User: The target is an RNA-binding protein from Portibacter, possibly just one domain: MPIKDILSNFIKQNKITPGYYNAKVQQIWEAKMGPSVNKHTRSVILSKDQLYIKVDSAPLKNEFMLSKDKIIALLNKELGSEIIKKIFIN

The starting nanobody, numbered sequentially, is: QVQLQESGGGLVQAGGSLRLSCAASGSTSGIFYMGWYRQAPGKQREFVAISFTANGDYAGSVKGRFTISRDNAKNTVYLQMNSLEPEDTAVYYCNVNSDFTNYWGQGTQVTVSA

Predicted starting complex, target first:
Amino acid sequence: MPIKDILSNFIKQNKITPGYYNAKVQQIWEAKMGPSVNKHTRSVILSKDQLYIKVDSAPLKNEFMLSKDKIIALLNKELGSEIIKKIFIN
Amino acid sequence: QVQLQESGGGLVQAGGSLRLSCAASGSTSGIFYMGWYRQAPGKQREFVAISFTANGDYAGSVKGRFTISRDNAKNTVYLQMNSLEPEDTAVYYCNVNSDFTNYWGQGTQVTVSA
């Protein structure tokens, strides 16, 4: 069995929970998005493969709507795997 | 890596105007936003203004007096500061987020005399 398959099975068996990735995404967001974005971010919640972001700035909502794919790619890179599939910005 | 060059600070009398500039160079294709913070002696650094691609936002204390604008072709953000008050005296810092990395300028002093 290839080492890649062994590591994948280990992750599944150890049940890295949705709570782990939700907490991790919140850490990455806080560390990477900067003080201006964090000031306007009301919540960041990952549920399954869907990321829900609430912001209190209409200009910021607009910017994130234009950058959805970029945000997903950068967050997944920091997570180390393709966890996030969709972003919803409210 | 992104390098920031700030300019435009100085001494001005109350009621006067100044325009700050911050030019970003280097790996600038990933810029999310550009903005300004300020820090007065003995106080915490505070938000002033942010510029996204087409829009911006302001701290309540500067709204209506300060205008942020951005030249995306030059990767330069400007802060037009009108009707300056002594309370605006601070070191003003350029802040840029590019590819989830935060960069800060060295700061430029703005002093508003009564």

Model: Every structure and outcome here is a computed prediction, untested by experiment.

User: The first candidate swaps the binder's F to V at position 32 and D to H at position 99. F32 rests on target M33; D99 has no steady partner. Is it less sticky than the reference, our best so far, initially the starting design?

Model: Yes, far less sticky in the prediction. No reliable pose emerges. Valine may be too short to cover M33, though either swap could be responsible.

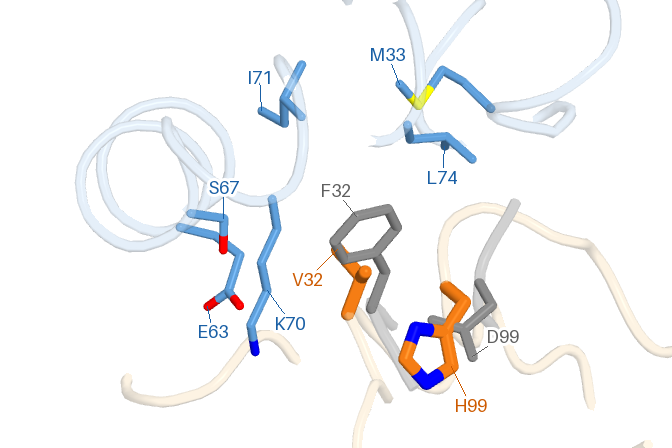
F to V at 32 and D to H at 99 near target M33 and K70, with old side chains gray, new ones orange and target residues blue. In every panel, a dashed line is a polar contact in that particular model; a bond that most other predictions lack is treated as absent in the text.

User: Take F to Y at position 52 and T to L at position 101. F52 lies against target P59, L60 and E63; T101 grazes target K32. Is strength sacrificed?

Model: No, predicted strength is roughly preserved, and the reference stays. The contacts persist, probably because tyrosine keeps the ring and position 101 is peripheral.

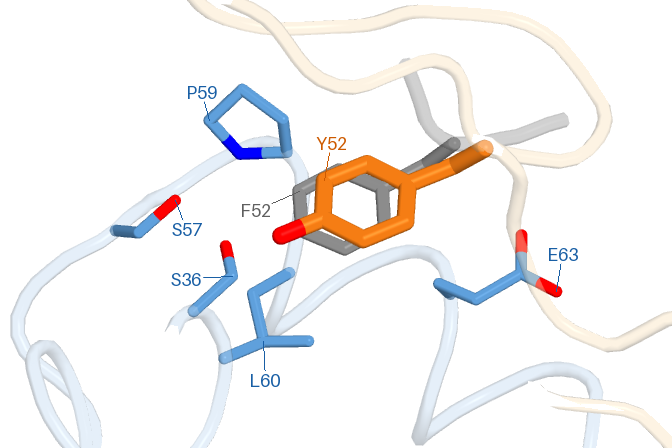
F to Y at 52 beside target P59, L60 and E63.

User: How does binding compare with N to D at position 55 and N to H at position 102? N55 leans on target P59; N102 skims target K32 through P35.

Model: Predicted binding falls short of the reference. The pose is uncertain, and the old contacts offer no clear explanation.

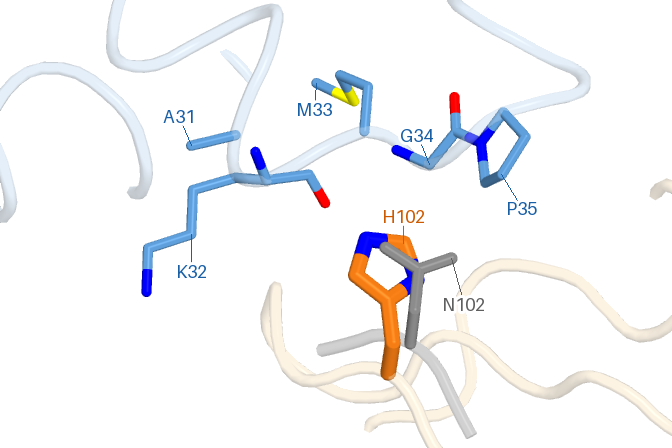
N to H at 102 beside target K32 through P35.

User: With N to T at position 97 and D to N at position 99, is the binder less sticky? N97 hydrogen-bonds to target K32's backbone; D99 lacks a regular contact.

Model: Yes, it is modelled as less sticky, with no dependable pose. Threonine may not reach that backbone, or the lost charge may matter.

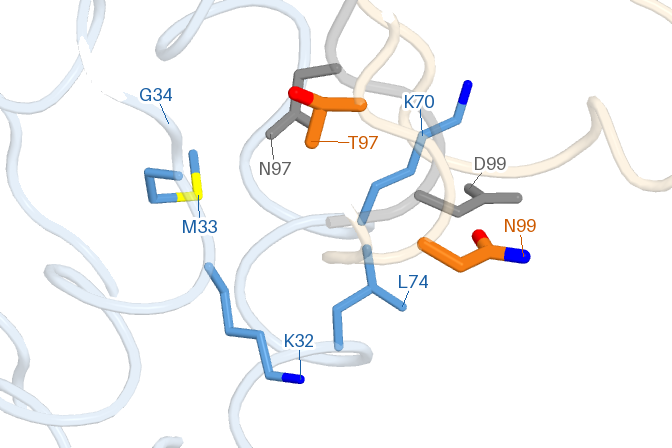
N to T at 97 and D to N at 99 near target K32 and K70.

User: Do G to P at position 30 and G to F at position 56 sacrifice strength? The glycines brush target K70 and P59, respectively.

Model: No, computed strength is about the same, so the reference stands. Both replacements still only brush those residues, apparently adding little.

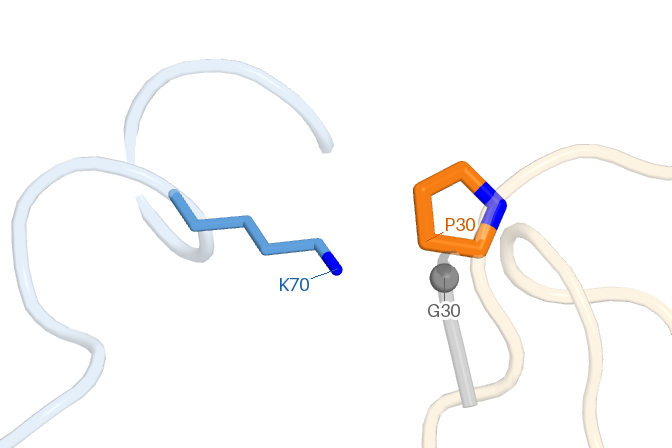
G to P at 30 near target K70.

User: Consider F to G at position 52 and N to G at position 55. F52 covers target P59, L60 and E63, while N55 meets P59. How does binding compare?

Model: Predicted binding exceeds the reference, which this candidate replaces. The glycines hardly touch the target, but binder F32 gains target S67, and binder Y33 and I50 gain target L60. Removing bulk from CDR2 may let its neighbors settle closer.

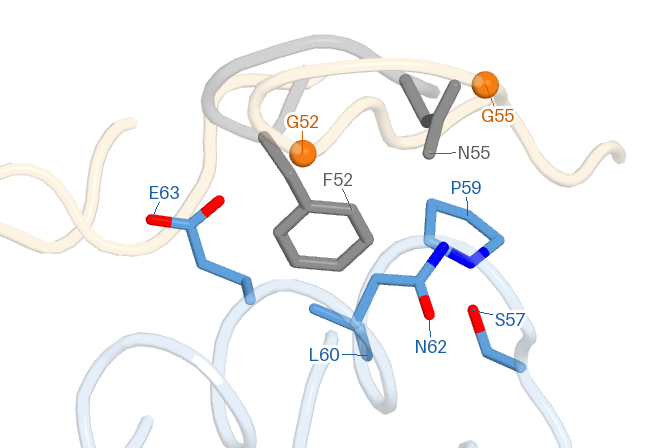
F to G at 52 and N to G at 55 near target P59, L60 and E63.

User: Do G to R at position 52 and F to Y at position 100 reduce stickiness? G52 skims target P59 and E63; F100 nestles against target K32, M33, L74 and L75.

Model: Yes, predicted stickiness drops sharply. The model cannot place the binder confidently. Arginine may crowd the interface, or tyrosine's hydroxyl may suit that greasy patch poorly.

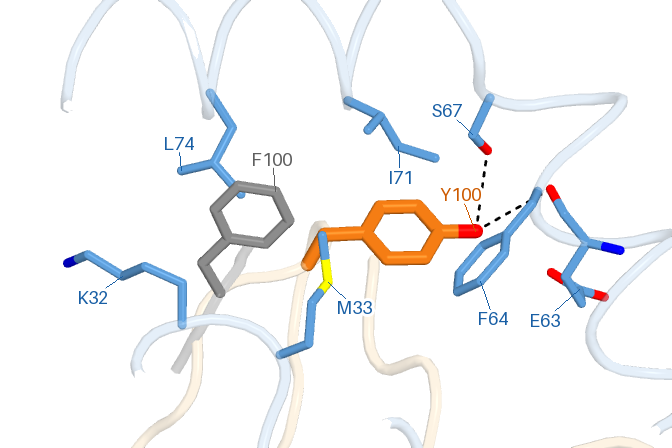
F to Y at 100 near target K32, M33 and L74.

User: Do Y to L at position 33 and G to K at position 52 cost strength? Y33 hydrogen-bonds to target M33's backbone and contacts target S36, V37 and L60; G52 grazes target P59 and E63.

Model: Yes, much predicted strength is lost, along with any convincing pose. Both candidates with a long, positive residue at 52 fare badly, though neither isolates it.

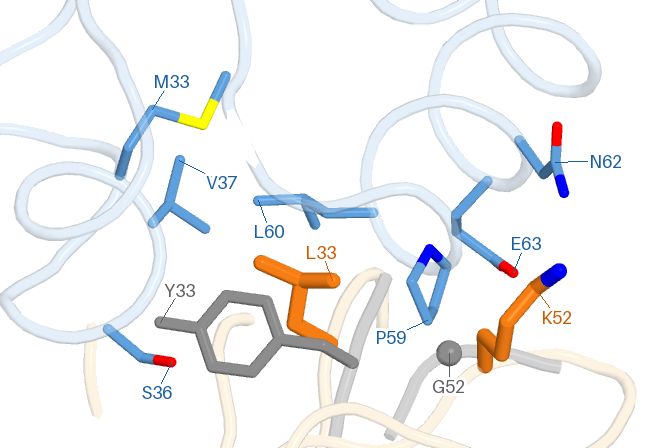
Y to L at 33 and G to K at 52 near target M33, L60 and E63.

User: How about F to M at position 32 and Y to N at position 33? F32 sits against target M33, S67 and I71; Y33 spans target M33, S36, V37 and L60.

Model: Modelled binding falls short. Binder M32 merely grazes target M33 and E63, and binder N33 keeps only target L60. Losing both rings probably leaves this hydrophobic surface poorly covered.

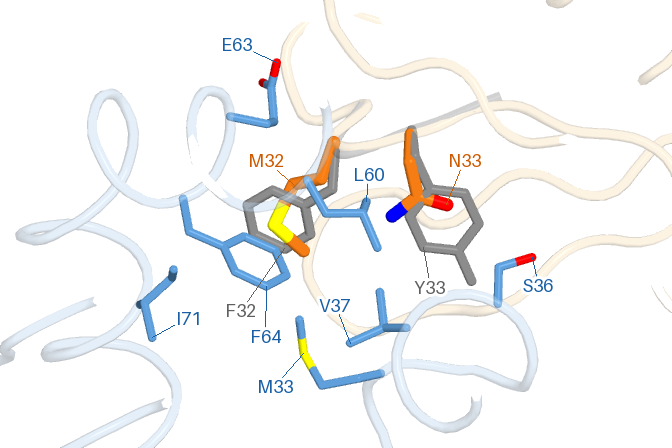
F to M at 32 and Y to N at 33 near target M33, L60 and I71.

User: Is the binder less sticky with G to K at position 56 and F to Y at position 100? G56 brushes target P59; F100 contacts target K32, M33, L74 and L75.

Model: Yes, far less, by prediction, and no pose is trustworthy. Tyrosine at 100 again accompanies a large loss, suggesting an unwelcome hydroxyl, though the lysine may contribute.

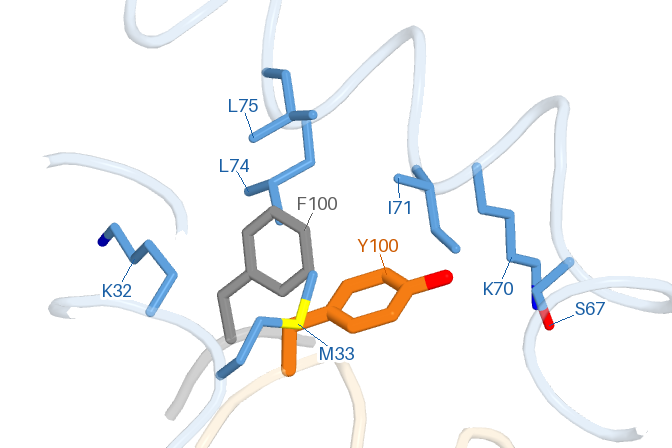
F to Y at 100 near target M33, L74 and L75.

User: Do G to R at position 30 and F to M at position 100 sacrifice strength? G30 skims target K70; F100 covers target K32, M33, L74 and L75.

Model: No, predicted strength improves, making this the reference. Binder R30 forms a salt bridge with target E63, hydrogen-bonds to S67 and lies along K70. Binder M100 keeps the old partners, while binder F32 gains target L74. Arginine's reach and methionine's flexibility could both help.

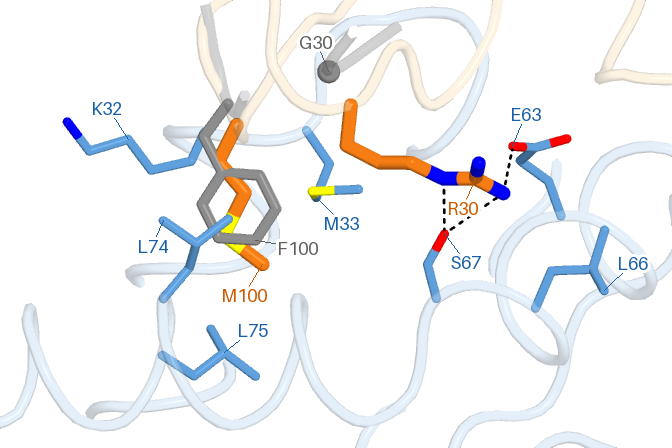
G to R at 30 and F to M at 100 near target E63, S67, M33 and L74.

User: Where does binding land with S to T at position 29 and I to Q at position 50? S29 grazes target K70; I50 presses on target L60.

Model: Far short of the reference, in the prediction, without a credible pose. A polar amide is plausibly a poor partner for L60.

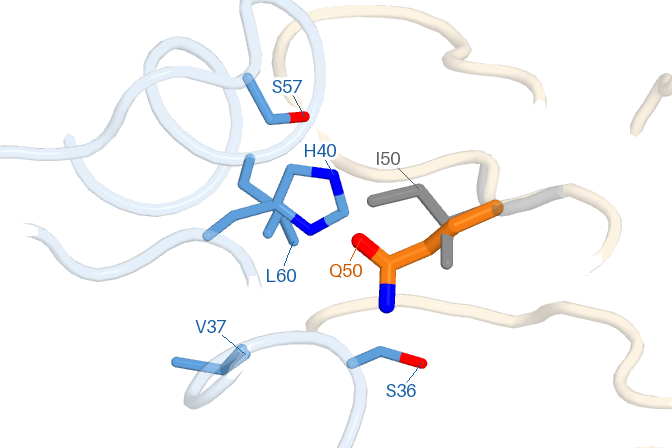
I to Q at 50, overlaid on the earlier pose, near target S36 and L60.

User: Do I to H at position 50 and N to H at position 102 lessen stickiness? I50 meets target L60, and N102 meets target G34.

Model: Yes, computed stickiness falls greatly. Binder H50 hydrogen-bonds to target S36 and S57 and touches H40 and L60; binder H102 keeps target G34. However, binder R30 and N97 lose their packing on target K70 and M33. The new bonds may not repay burying a polar ring.

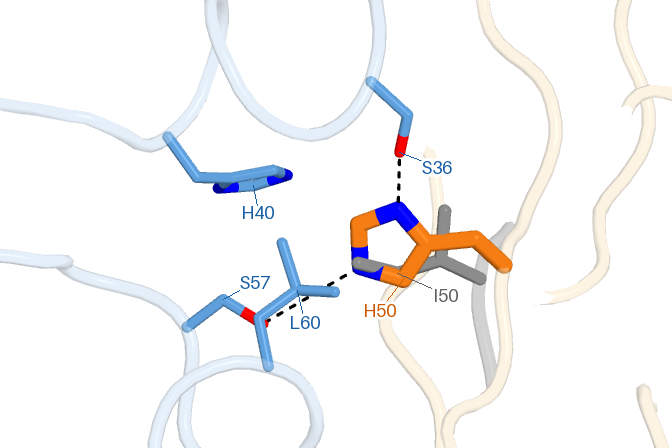
I to H at 50 among target S36, H40, S57 and L60.

User: Do Y to A at position 33 and I to V at position 50 sacrifice strength? Y33 bonds to target M33's backbone and contacts S36, V37 and L60; I50 also contacts L60.

Model: No, predicted strength improves greatly, and this becomes the reference. Binder A33 just grazes target V37 and L60, binder V50 fits against target S36 and L60, and binder N95 gains target P35. Smaller nonpolar residues may allow closer seating, though the swaps' effects cannot be separated.

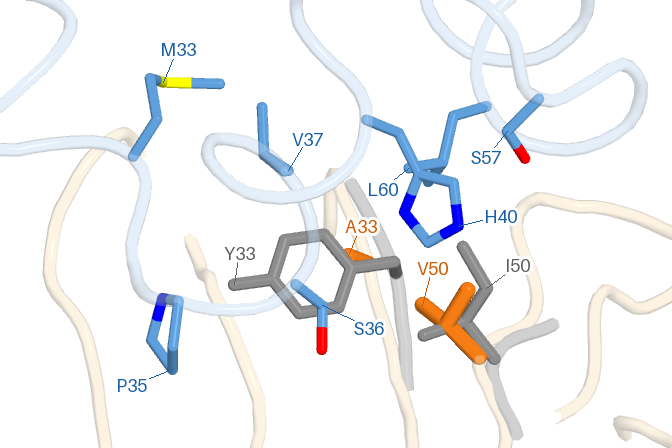
Y to A at 33 and I to V at 50 near target S36, V37 and L60.

User: How does binding fare with T to Y at position 53 and A to L at position 54? T53 hydrogen-bonds to target E63 through backbone and side chain; A54 brushes target P59.

Model: It is predicted to fall far short. Neither replacement holds a steady contact, and binder F32 loses target K70. Bulk here probably disrupts the anchoring to E63.

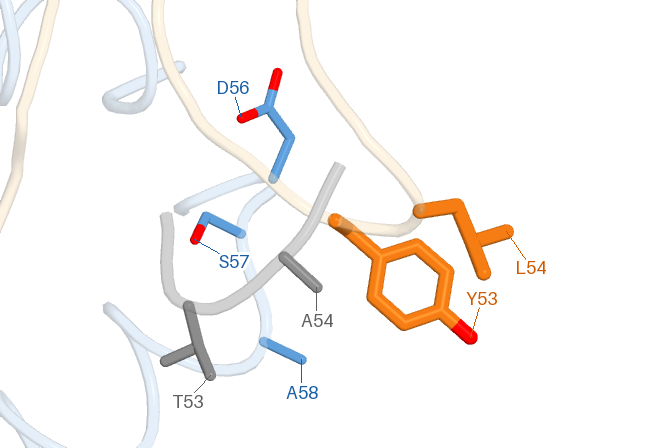
T to Y at 53 and A to L at 54 near target D56, S57 and A58, with the old binder overlaid on the new pose.

User: With I to Y at position 31 and N to M at position 95, is it less sticky? I31 skims target E63; N95 rests on target P35.

Model: Yes, much less in the model, which finds no secure pose. Either larger side chain might obstruct a close fit.

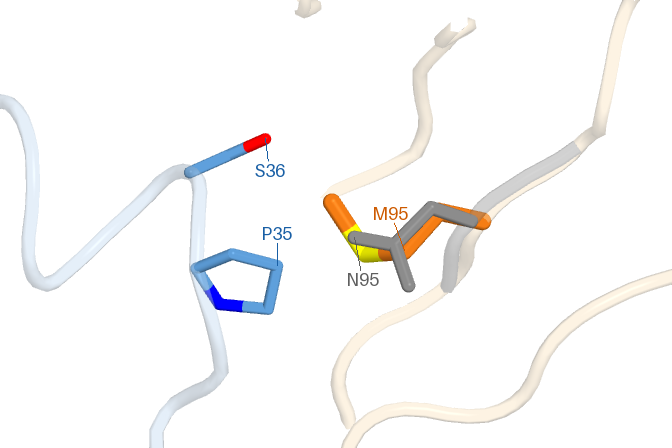
N to M at 95, overlaid on the earlier pose, near target P35 and S36.

User: Do R to K at position 30 and V to I at position 50 cost strength? R30 engages target E63, S67 and K70; V50 touches target S36 and L60.

Model: Yes, predicted strength declines. Both replacements keep those partners, but binder F32 loses target K70 and binder N95 loses target P35. Subtle shape differences may unsettle the seating.

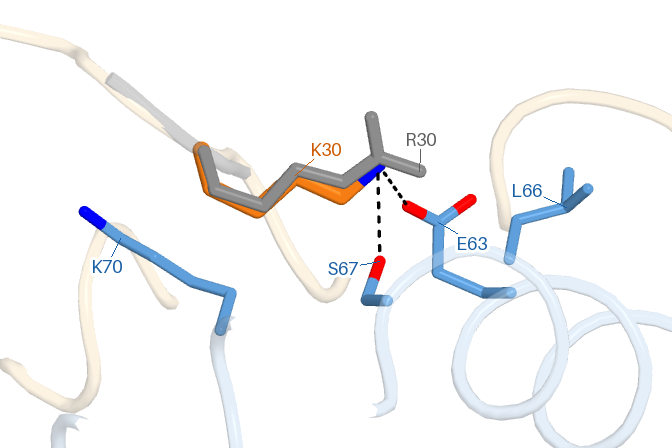
R to K at 30 near target E63, S67 and K70.

User: How does binding compare with I to R at position 31 and V to S at position 50? I31 grazes target E63; V50 lies against target S36 and L60.

Model: Modelled binding falls far short. Binder R31 still only grazes target E63, while binder S50 hydrogen-bonds to target H40 and leaves L60. The pose shifts, separating binder S29 from target K70 and binder F32 from target M33. Position 50 again seems to need a nonpolar residue.

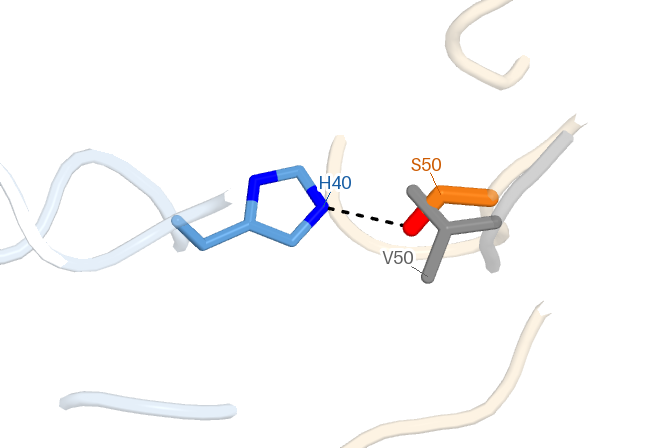
V to S at 50 near target H40, with the old binder overlaid on the new pose.

User: Which design is best overall?

Model: The reference carrying R30, A33, V50, G52, G55 and M100 has a confidently modelled interface and far better predicted binding than the start: QVQLQESGGGLVQAGGSLRLSCAASGSTSRIFAMGWYRQAPGKQREFVAVSGTAGGDYAGSVKGRFTISRDNAKNTVYLQMNSLEPEDTAVYYCNVNSDMTNYWGQGTQVTVSA

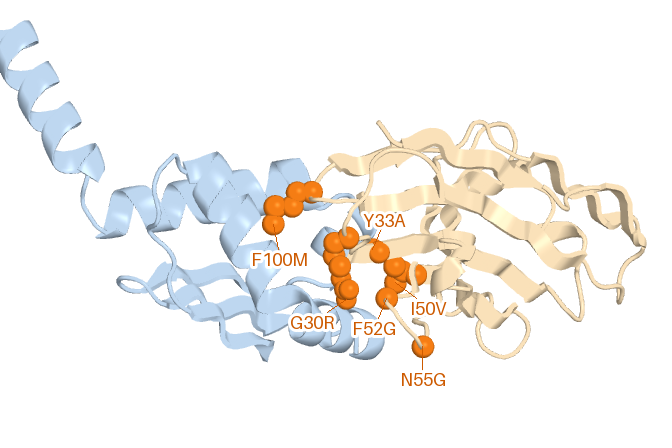
The final complex, with target pale blue, binder pale orange and changed side chains as orange spheres.

User: What does this target want from a binder?

Model: The predictions favor hydrophobic coverage of target M33, I71 and L74, using aromatic F32 and flexible M100, with small, nonpolar V50 against target L60. They favor polar anchors alongside: binder R30 and T53 to target E63, binder S29 and D99 to target K70, and binder N97 to the backbone of target K32 and M33. Framework Y37 and W104, never varied, meet target P35.

They also favor leaving room, with alanine at binder position 33 and glycines at 52 and 55. They disfavor polar residues at 50, long positive ones at 52, bulk at 53 and 54, and tyrosine at 100, although each preference is inferred from paired swaps.